The target is a DUF4326 domain-containing protein from Actinomycetes; the sequence used here may represent a single domain of it. The binding site is made of helices and adjoining loops, where nonpolar side chains lie among several acidic ones.

Target sequence: MSPQRIQRKRVAGWRRPDNAVIVDRTSRWGNPFTLADCLDAEVADNEADARKVCVTAYDAWLDGDYAHVEPARRLRILAELHTLAGKDLACPCEPGLLCHGDVLIRRAARHNVGAVAS

The starting design is a 68-residue minibinder that meets this site with two helices.

Starting sequence: MKKKKLSKKEKKKLLEKFEIIIAIYIEIFKQILKEFKKSSSSKIKSKAKKTMSRFLRMSKKYLELLFN

This is the structural model for those sequences.
Amino acid sequence: MSPQRIQRKRVAGWRRPDNAVIVDRTSRWGNPFTLADCLDAEVADNEADARKVCVTAYDAWLDGDYAHVEPARRLRILAELHTLAGKDLACPCEPGLLCHGDVLIRRAARHNVGAVAS
Amino acid sequence: MKKKKLSKKEKKKLLEKFEIIIAIYIEIFKQILKEFKKSSSSKIKSKAKKTMSRFLRMSKKYLELLFN
């Protein structure tokens, strides 16, 4: 089964599945290009487009663009990406909304053991 | 004067936020260039002008605060 983004729920009794890592915005995996900053900067006409831009910037940042922005966080994420291989990623974003977890899922798949399709 | 002079620490935080805003606008311009390579239409020209106007307004705001 291929790793998936799953929703971290804020309800009594919800437990993180054993094969999941929490990658929410406040974790070390967080996107420094926040939706709040994008909305304040009027980068788009609506929240959905602003979110798309933030996530695209996160992806480009991990590729090496804007490496002067939070350089320690970027380097740590890149160094630890392999620890996400084969694991589901949990964040509080609703299903269907773009978030940085989608980027992490795709990039972690590059580090899946033996490049085996699951 | 209405503008309040920022402390050294406040200017550092503002610079960090400005760097993030610049990166975001660069991503938007990169998408515009990608679309232009596909088709140079009046729609992409309008998007470029709108993006440039927003970027100039935001840049002026941040630079005035940083260099005040």

Nothing here is measured in a laboratory: all structures, and the effect assigned to each change, are computational predictions. Each step makes one substitution in the parent sequence, meaning the best design up to that point, and is judged against it.

Step 1 is Lys17→Leu, in the binder's first helix, where the lysine lies against the target's Asp37 and forms a salt bridge with it. Predicted affinity decreases, and the substitution is dropped. Leucine still touches Asp37 but has no charge to offer it, so the missing ion pair is the likely cause.

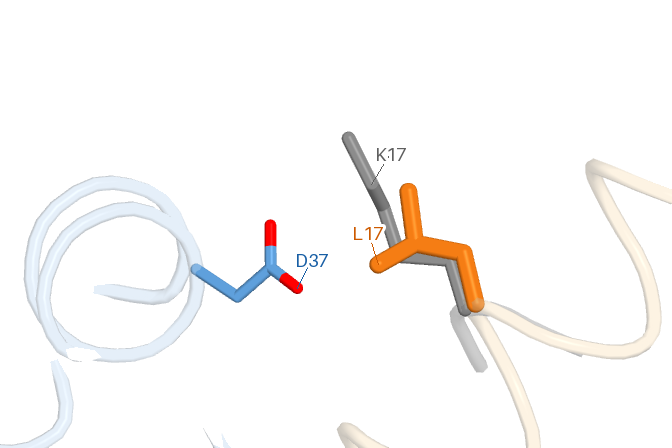
Lys17→Leu beside the target's Asp37, with the old side chain in gray, the new one in orange and target residues in blue. Throughout, dashed lines are the polar contacts of just the one model drawn; the text counts only contacts that most of the models share.

Step 2, Arg54→Lys, alters a second-helix residue that is salt-bridged to the target's Asp45. The prediction is essentially unchanged, and arginine stays. Lysine gives up the bridge and hydrogen-bonds to the backbone of target Glu42, while the binder's Tyr25 loses its own bond to that backbone and its Ile20 gains contact with target Asp37. These gains and losses may roughly cancel.

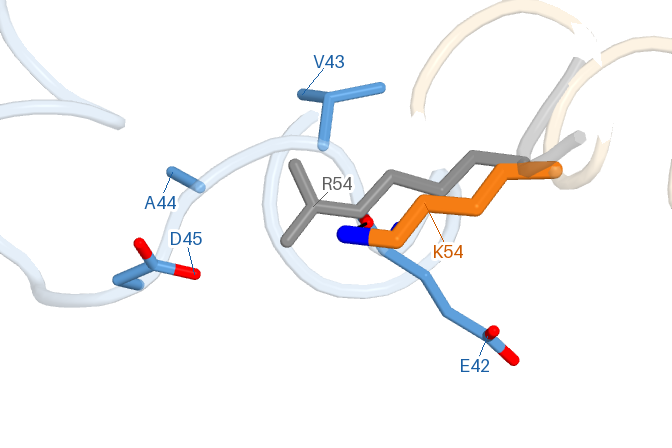
Arg54→Lys with target residues Glu42, Val43, Ala44 and Asp45.

Step 3, Lys17→Ser, again replaces the lysine paired with the target's Asp37. This variant is predicted to bind worse and is set aside. The short serine makes no lasting contact with the target. Leucine keeps some contact and serine does not, yet both lose ground, which points to the positive charge as the useful feature.

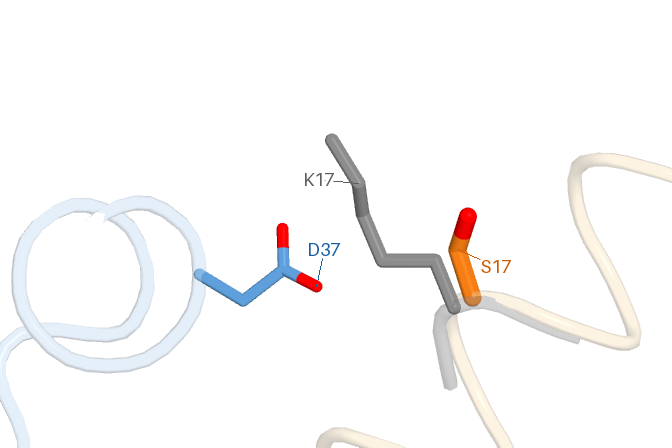
Lys17→Ser with the target's Asp37.

In step 4, Lys30→His changes a first-helix lysine that forms a salt bridge with Asp65, in a target loop. The variant comes out behind in the prediction, so lysine is retained. Histidine only grazes the target's Tyr66, and the bridge is gone. Being shorter and mostly uncharged at neutral pH, it is probably a poor partner for the aspartate.

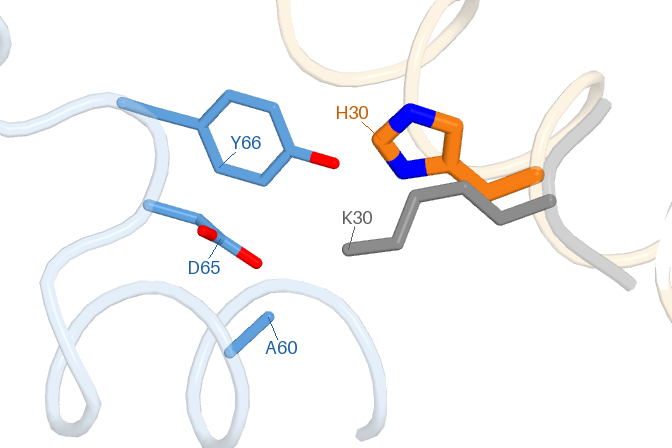
Lys30→His with target residues Ala60, Asp65 and Tyr66.

Step 5 introduces Glu19→Leu in the first helix, where the glutamate rests against the target's His68. Predicted affinity holds about level, and the parent sequence stands. Leucine rests against the same histidine, suggesting that this contact does not depend on a negative charge.

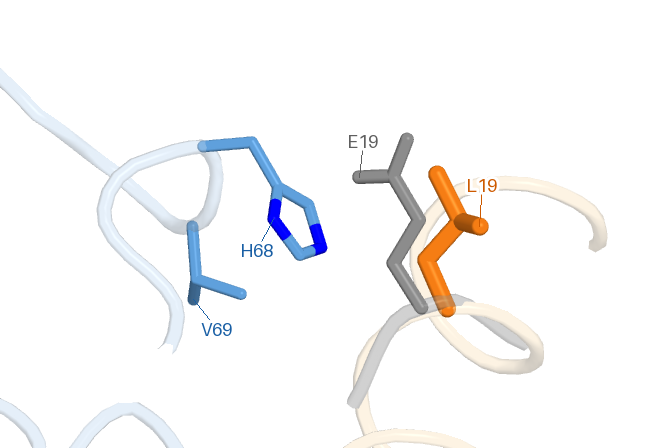
Glu19→Leu with target residues His68 and Val69.

Step 6 is Glu27→Phe. This first-helix glutamate contacts the target's Ala57 and Tyr66 and hydrogen-bonds to the tyrosine, while sitting close to the like charge of target Asp65. Predicted affinity decreases, and glutamate is kept. The phenyl ring touches target Thr56, Ala60 and Tyr66 but cannot make the hydrogen bond. The binder's Arg54 gains a bond to the target backbone at Val43, whereas its Ala23, Ile24 and Ile26 lose contact with target Phe33, Cys38 and Tyr66, respectively. The lost bond and disturbed packing appear to outweigh any relief of charge repulsion.

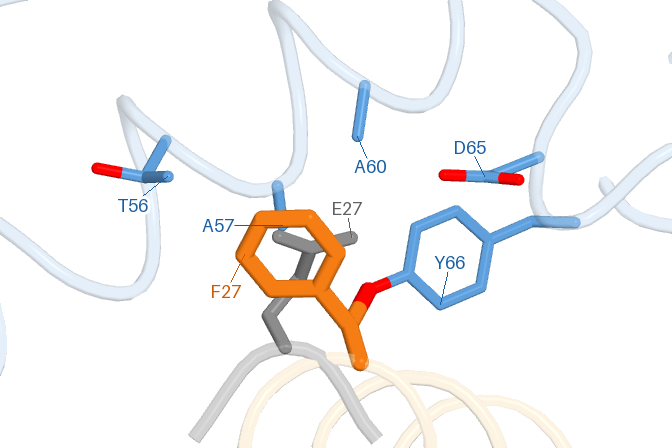
Glu27→Phe with target residues Thr56, Ala57, Ala60, Asp65 and Tyr66.

Step 7, Tyr25→Phe, removes the hydroxyl from a first-helix tyrosine that leans on the target's Val43 and hydrogen-bonds to the backbone of its Ala41 and Glu42. The variant is predicted to bind better and becomes the parent sequence. Phenylalanine keeps the valine contact and loses the hydrogen bonds, so the contacts alone do not explain the gain. One possibility is that those bonds do not repay the cost of stripping water from the hydroxyl.

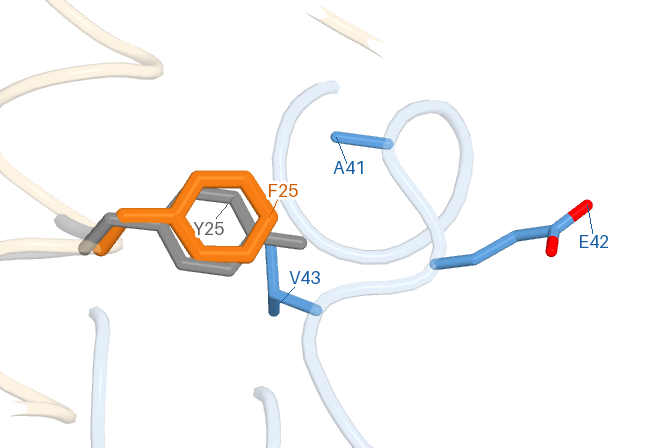
Tyr25→Phe with target residues Ala41, Glu42 and Val43.

Step 8 makes Ile21→Ala, at a first-helix position that covers the target's Ala41. The design comes out behind its Phe25 parent in the prediction and is discarded. Alanine scarcely reaches Ala41, and the binder's Arg54 loses a hydrogen bond to the backbone of target Glu42. Because the target residue is so small, the binder probably has to supply the bulk that closes the gap.

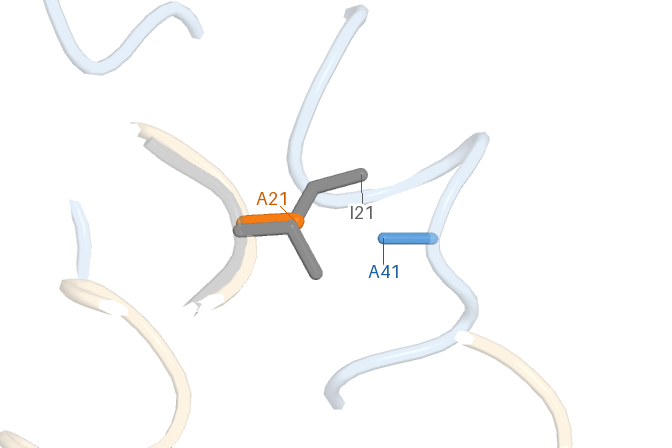
Ile21→Ala with the target's Ala41.

Step 9 is Ile24→Met, in the first helix, where isoleucine sits against a nonpolar patch formed by the target's Cys38, Val43 and Val53. Predicted affinity increases, and the new parent sequence carries both Met24 and Phe25. Methionine keeps those contacts and extends to target Phe33 and Asp37. Farther along the helix, the binder's Glu27 now touches and hydrogen-bonds to target Thr56, and its Gln31 meets target Lys52. A longer, flexible, unbranched side chain seems to fill the patch more completely and may let the helix settle more closely.

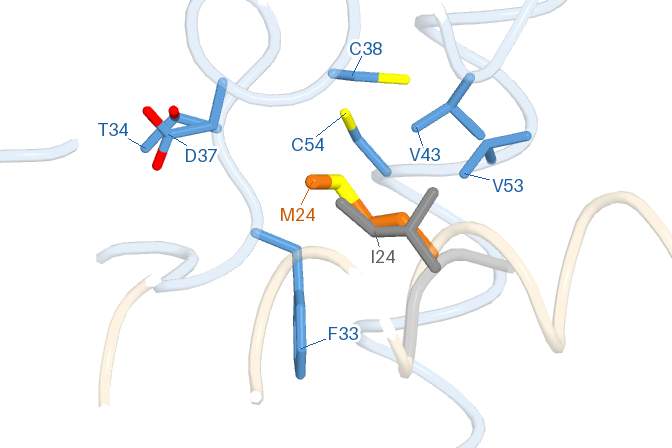
Ile24→Met with target residues Phe33, Thr34, Asp37, Cys38, Val43, Val53 and Cys54.

Step 10 applies Glu27→Phe to this parent sequence, in which the glutamate hydrogen-bonds to both Thr56 and Tyr66 of the target and also touches its Ala57. Predicted affinity decreases sharply, and the substitution is rejected. The ring contacts target Ala57, Ala60 and Tyr66 without either hydrogen bond. The binder's Glu19 gains a bond to target His68, but its Ile28 and Gln31 part from target Val43 and Lys52, and a salt bridge between binder Lys47 and target Asp49 disappears. The penalty exceeds that of step 6, perhaps because the glutamate now has more bonding to lose.

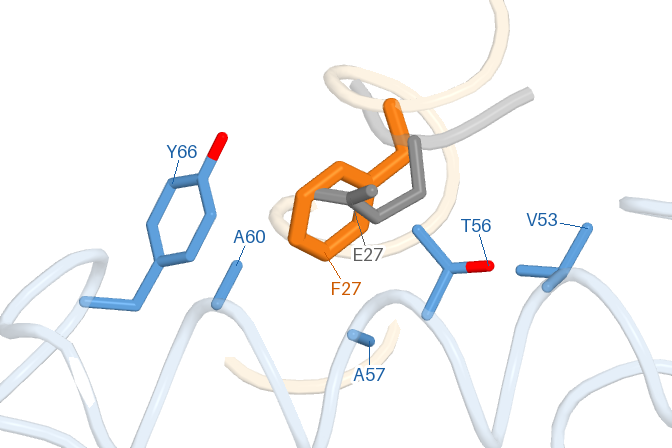
Glu27→Phe with target residues Val53, Thr56, Ala57, Ala60 and Tyr66.

In step 11, Ile28→Gln replaces a first-helix residue that lies across the target's Val43 and Val53. The two designs come out about even in the prediction, and isoleucine remains. Glutamine touches both valines, although the binder's Arg54 loses its bonds to the target backbone at Glu42 and Val43. The methylene groups of glutamine presumably provide enough nonpolar surface to stand in for isoleucine.

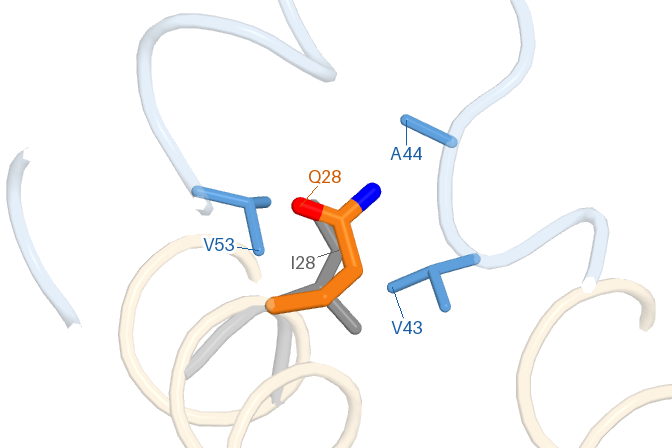
Ile28→Gln with target residues Val43, Ala44 and Val53.

Step 12, Glu27→Lys, reverses the charge of the residue that bonds to the target's Thr56 and Tyr66 and lies near its acidic Asp65. The variant is predicted to bind far worse and is not carried forward. Lysine does form a salt bridge with Asp65 and still touches Tyr66, but both hydrogen bonds are lost. Contacts shift elsewhere too: binder Met24 trades target Asp37 for Tyr66, and binder Glu19 and Ala23 leave target His68 and Phe33. The new ion pair apparently cannot replace a carboxylate that accepts hydrogen bonds from the target's hydroxyl groups.

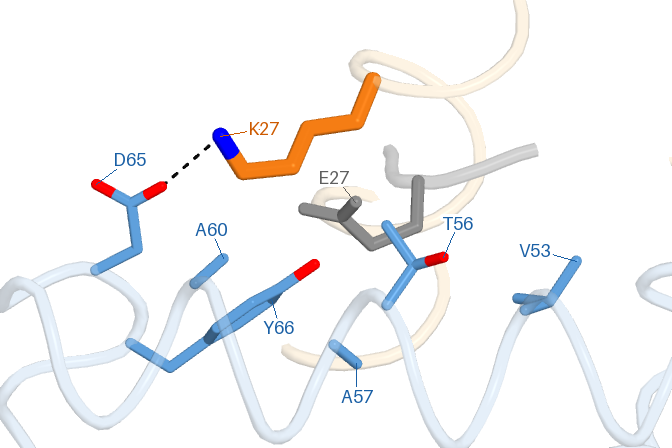
Glu27→Lys with target residues Val53, Thr56, Ala57, Ala60, Asp65 and Tyr66.

Step 13 is Ile26→Leu, exchanging one isomer for another at a first-helix position that abuts the target's Tyr66. Predicted affinity decreases, leaving the parent sequence in place. Leucine still meets the tyrosine, but the binder's Glu27, Gln31 and Lys47 lose, in that order, the hydrogen bond to target Thr56, the contact with Lys52 and the bridge to Asp49. The altered branching may shift the helix, though the contacts give no firm explanation.

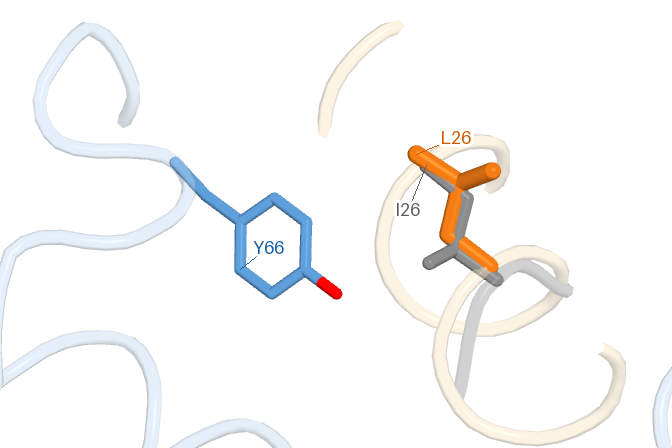
Ile26→Leu with the target's Tyr66.

Step 14, Thr51→Ser, trims a second-helix residue that only brushes the target's Val43. There is no appreciable change in predicted affinity, and threonine is kept. Serine has no persistent target contact, consistent with a peripheral position. The same Glu27, Gln31 and Lys47 interactions vanish as in step 13, so their loss alone is unlikely to account for that earlier result.

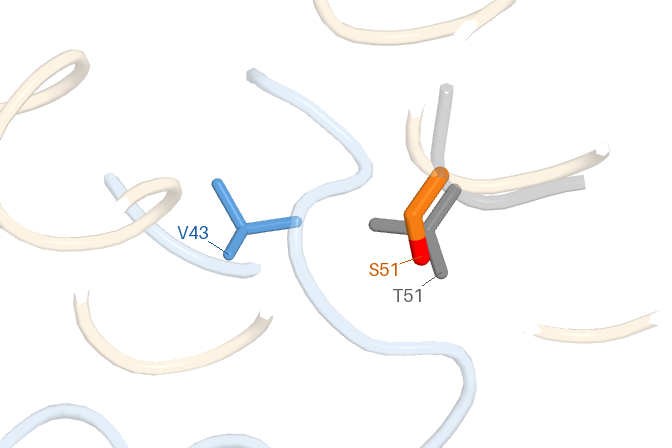
Thr51→Ser with the target's Val43.

Step 15 makes Glu27→Tyr, placing a hydroxyl-bearing ring where the glutamate bonds to the target's Thr56 and Tyr66. This design comes out far behind in the prediction and is dropped. The tyrosine lies against target Val53 and Thr56, makes neither hydrogen bond and no longer touches Tyr66. The binder's Gln31 and Lys47 also lose their partners, and its Arg54 loses the bond to the target's Val43 backbone. Phenylalanine, lysine and tyrosine all forfeit the glutamate's hydrogen bonding, the most plausible common cause of their poorer predictions.

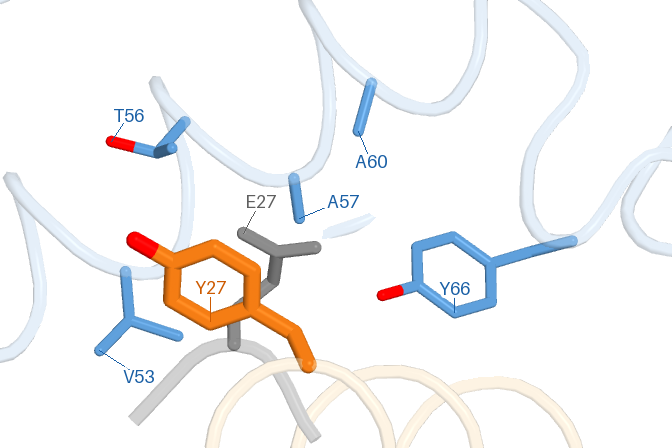
Glu27→Tyr with target residues Val53, Thr56, Ala57, Ala60 and Tyr66.

Step 16, Ile28→Asp, changes the residue spanning the target's Val43 and Val53. The variant is predicted to bind worse, and the parent sequence is retained. Aspartate makes only glancing contact with the valines, and the interactions lost in steps 13 and 14 are absent again. Since neutral glutamine is tolerated, the likely problem is shorter reach, a charge beside nonpolar groups, or both.

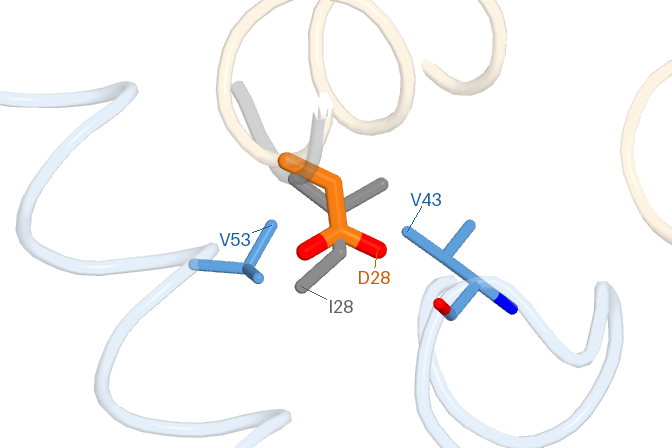
Ile28→Asp with target residues Val43 and Val53.

The best design overall is the starting sequence with Ile24→Met/Tyr25→Phe. It is predicted to bind far better than the starting design, and its interface is modelled with confidence.

Final sequence: MKKKKLSKKEKKKLLEKFEIIIAMFIEIFKQILKEFKKSSSSKIKSKAKKTMSRFLRMSKKYLELLFN

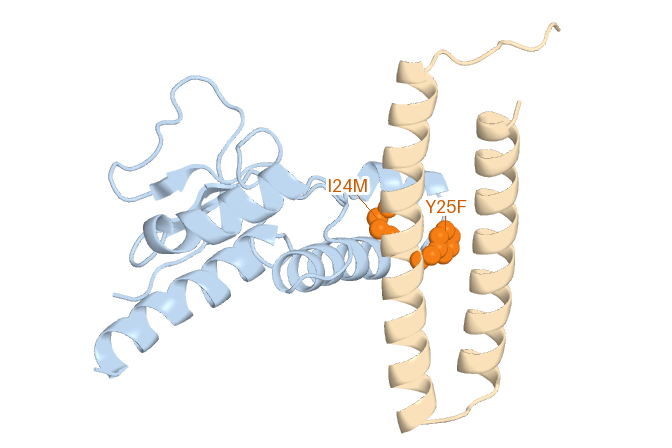
The final complex, with the target in pale blue, the binder in pale orange and the Ile24→Met/Tyr25→Phe side chains as orange spheres.

For this target, the predictions favor a binder whose first helix lays a nonpolar face over the site, with polar anchors alongside. The preferred face has a long, flexible methionine at binder position 24, reaching target Phe33, Cys38, Val43 and Val53, and phenylalanine rather than tyrosine at 25. It also has isoleucine rather than alanine at 21, over target Ala41, and rather than leucine at 26, against target Tyr66. Position 28 needs enough length to meet the target's valines, which isoleucine or glutamine provides.

The most sensitive binder position tested is 27, where glutamate, bonded to target Thr56 and Tyr66, is favored despite the nearby Asp65. Lysines at 17 and 30 suit the target's Asp37 and Asp65, while positions 19, 51 and 54 each tolerate the one substitution tried. The predictions argue against an aromatic ring or lysine at 27, aspartate at 28, a small side chain at 21, and removal of the positive charge at 17 or 30.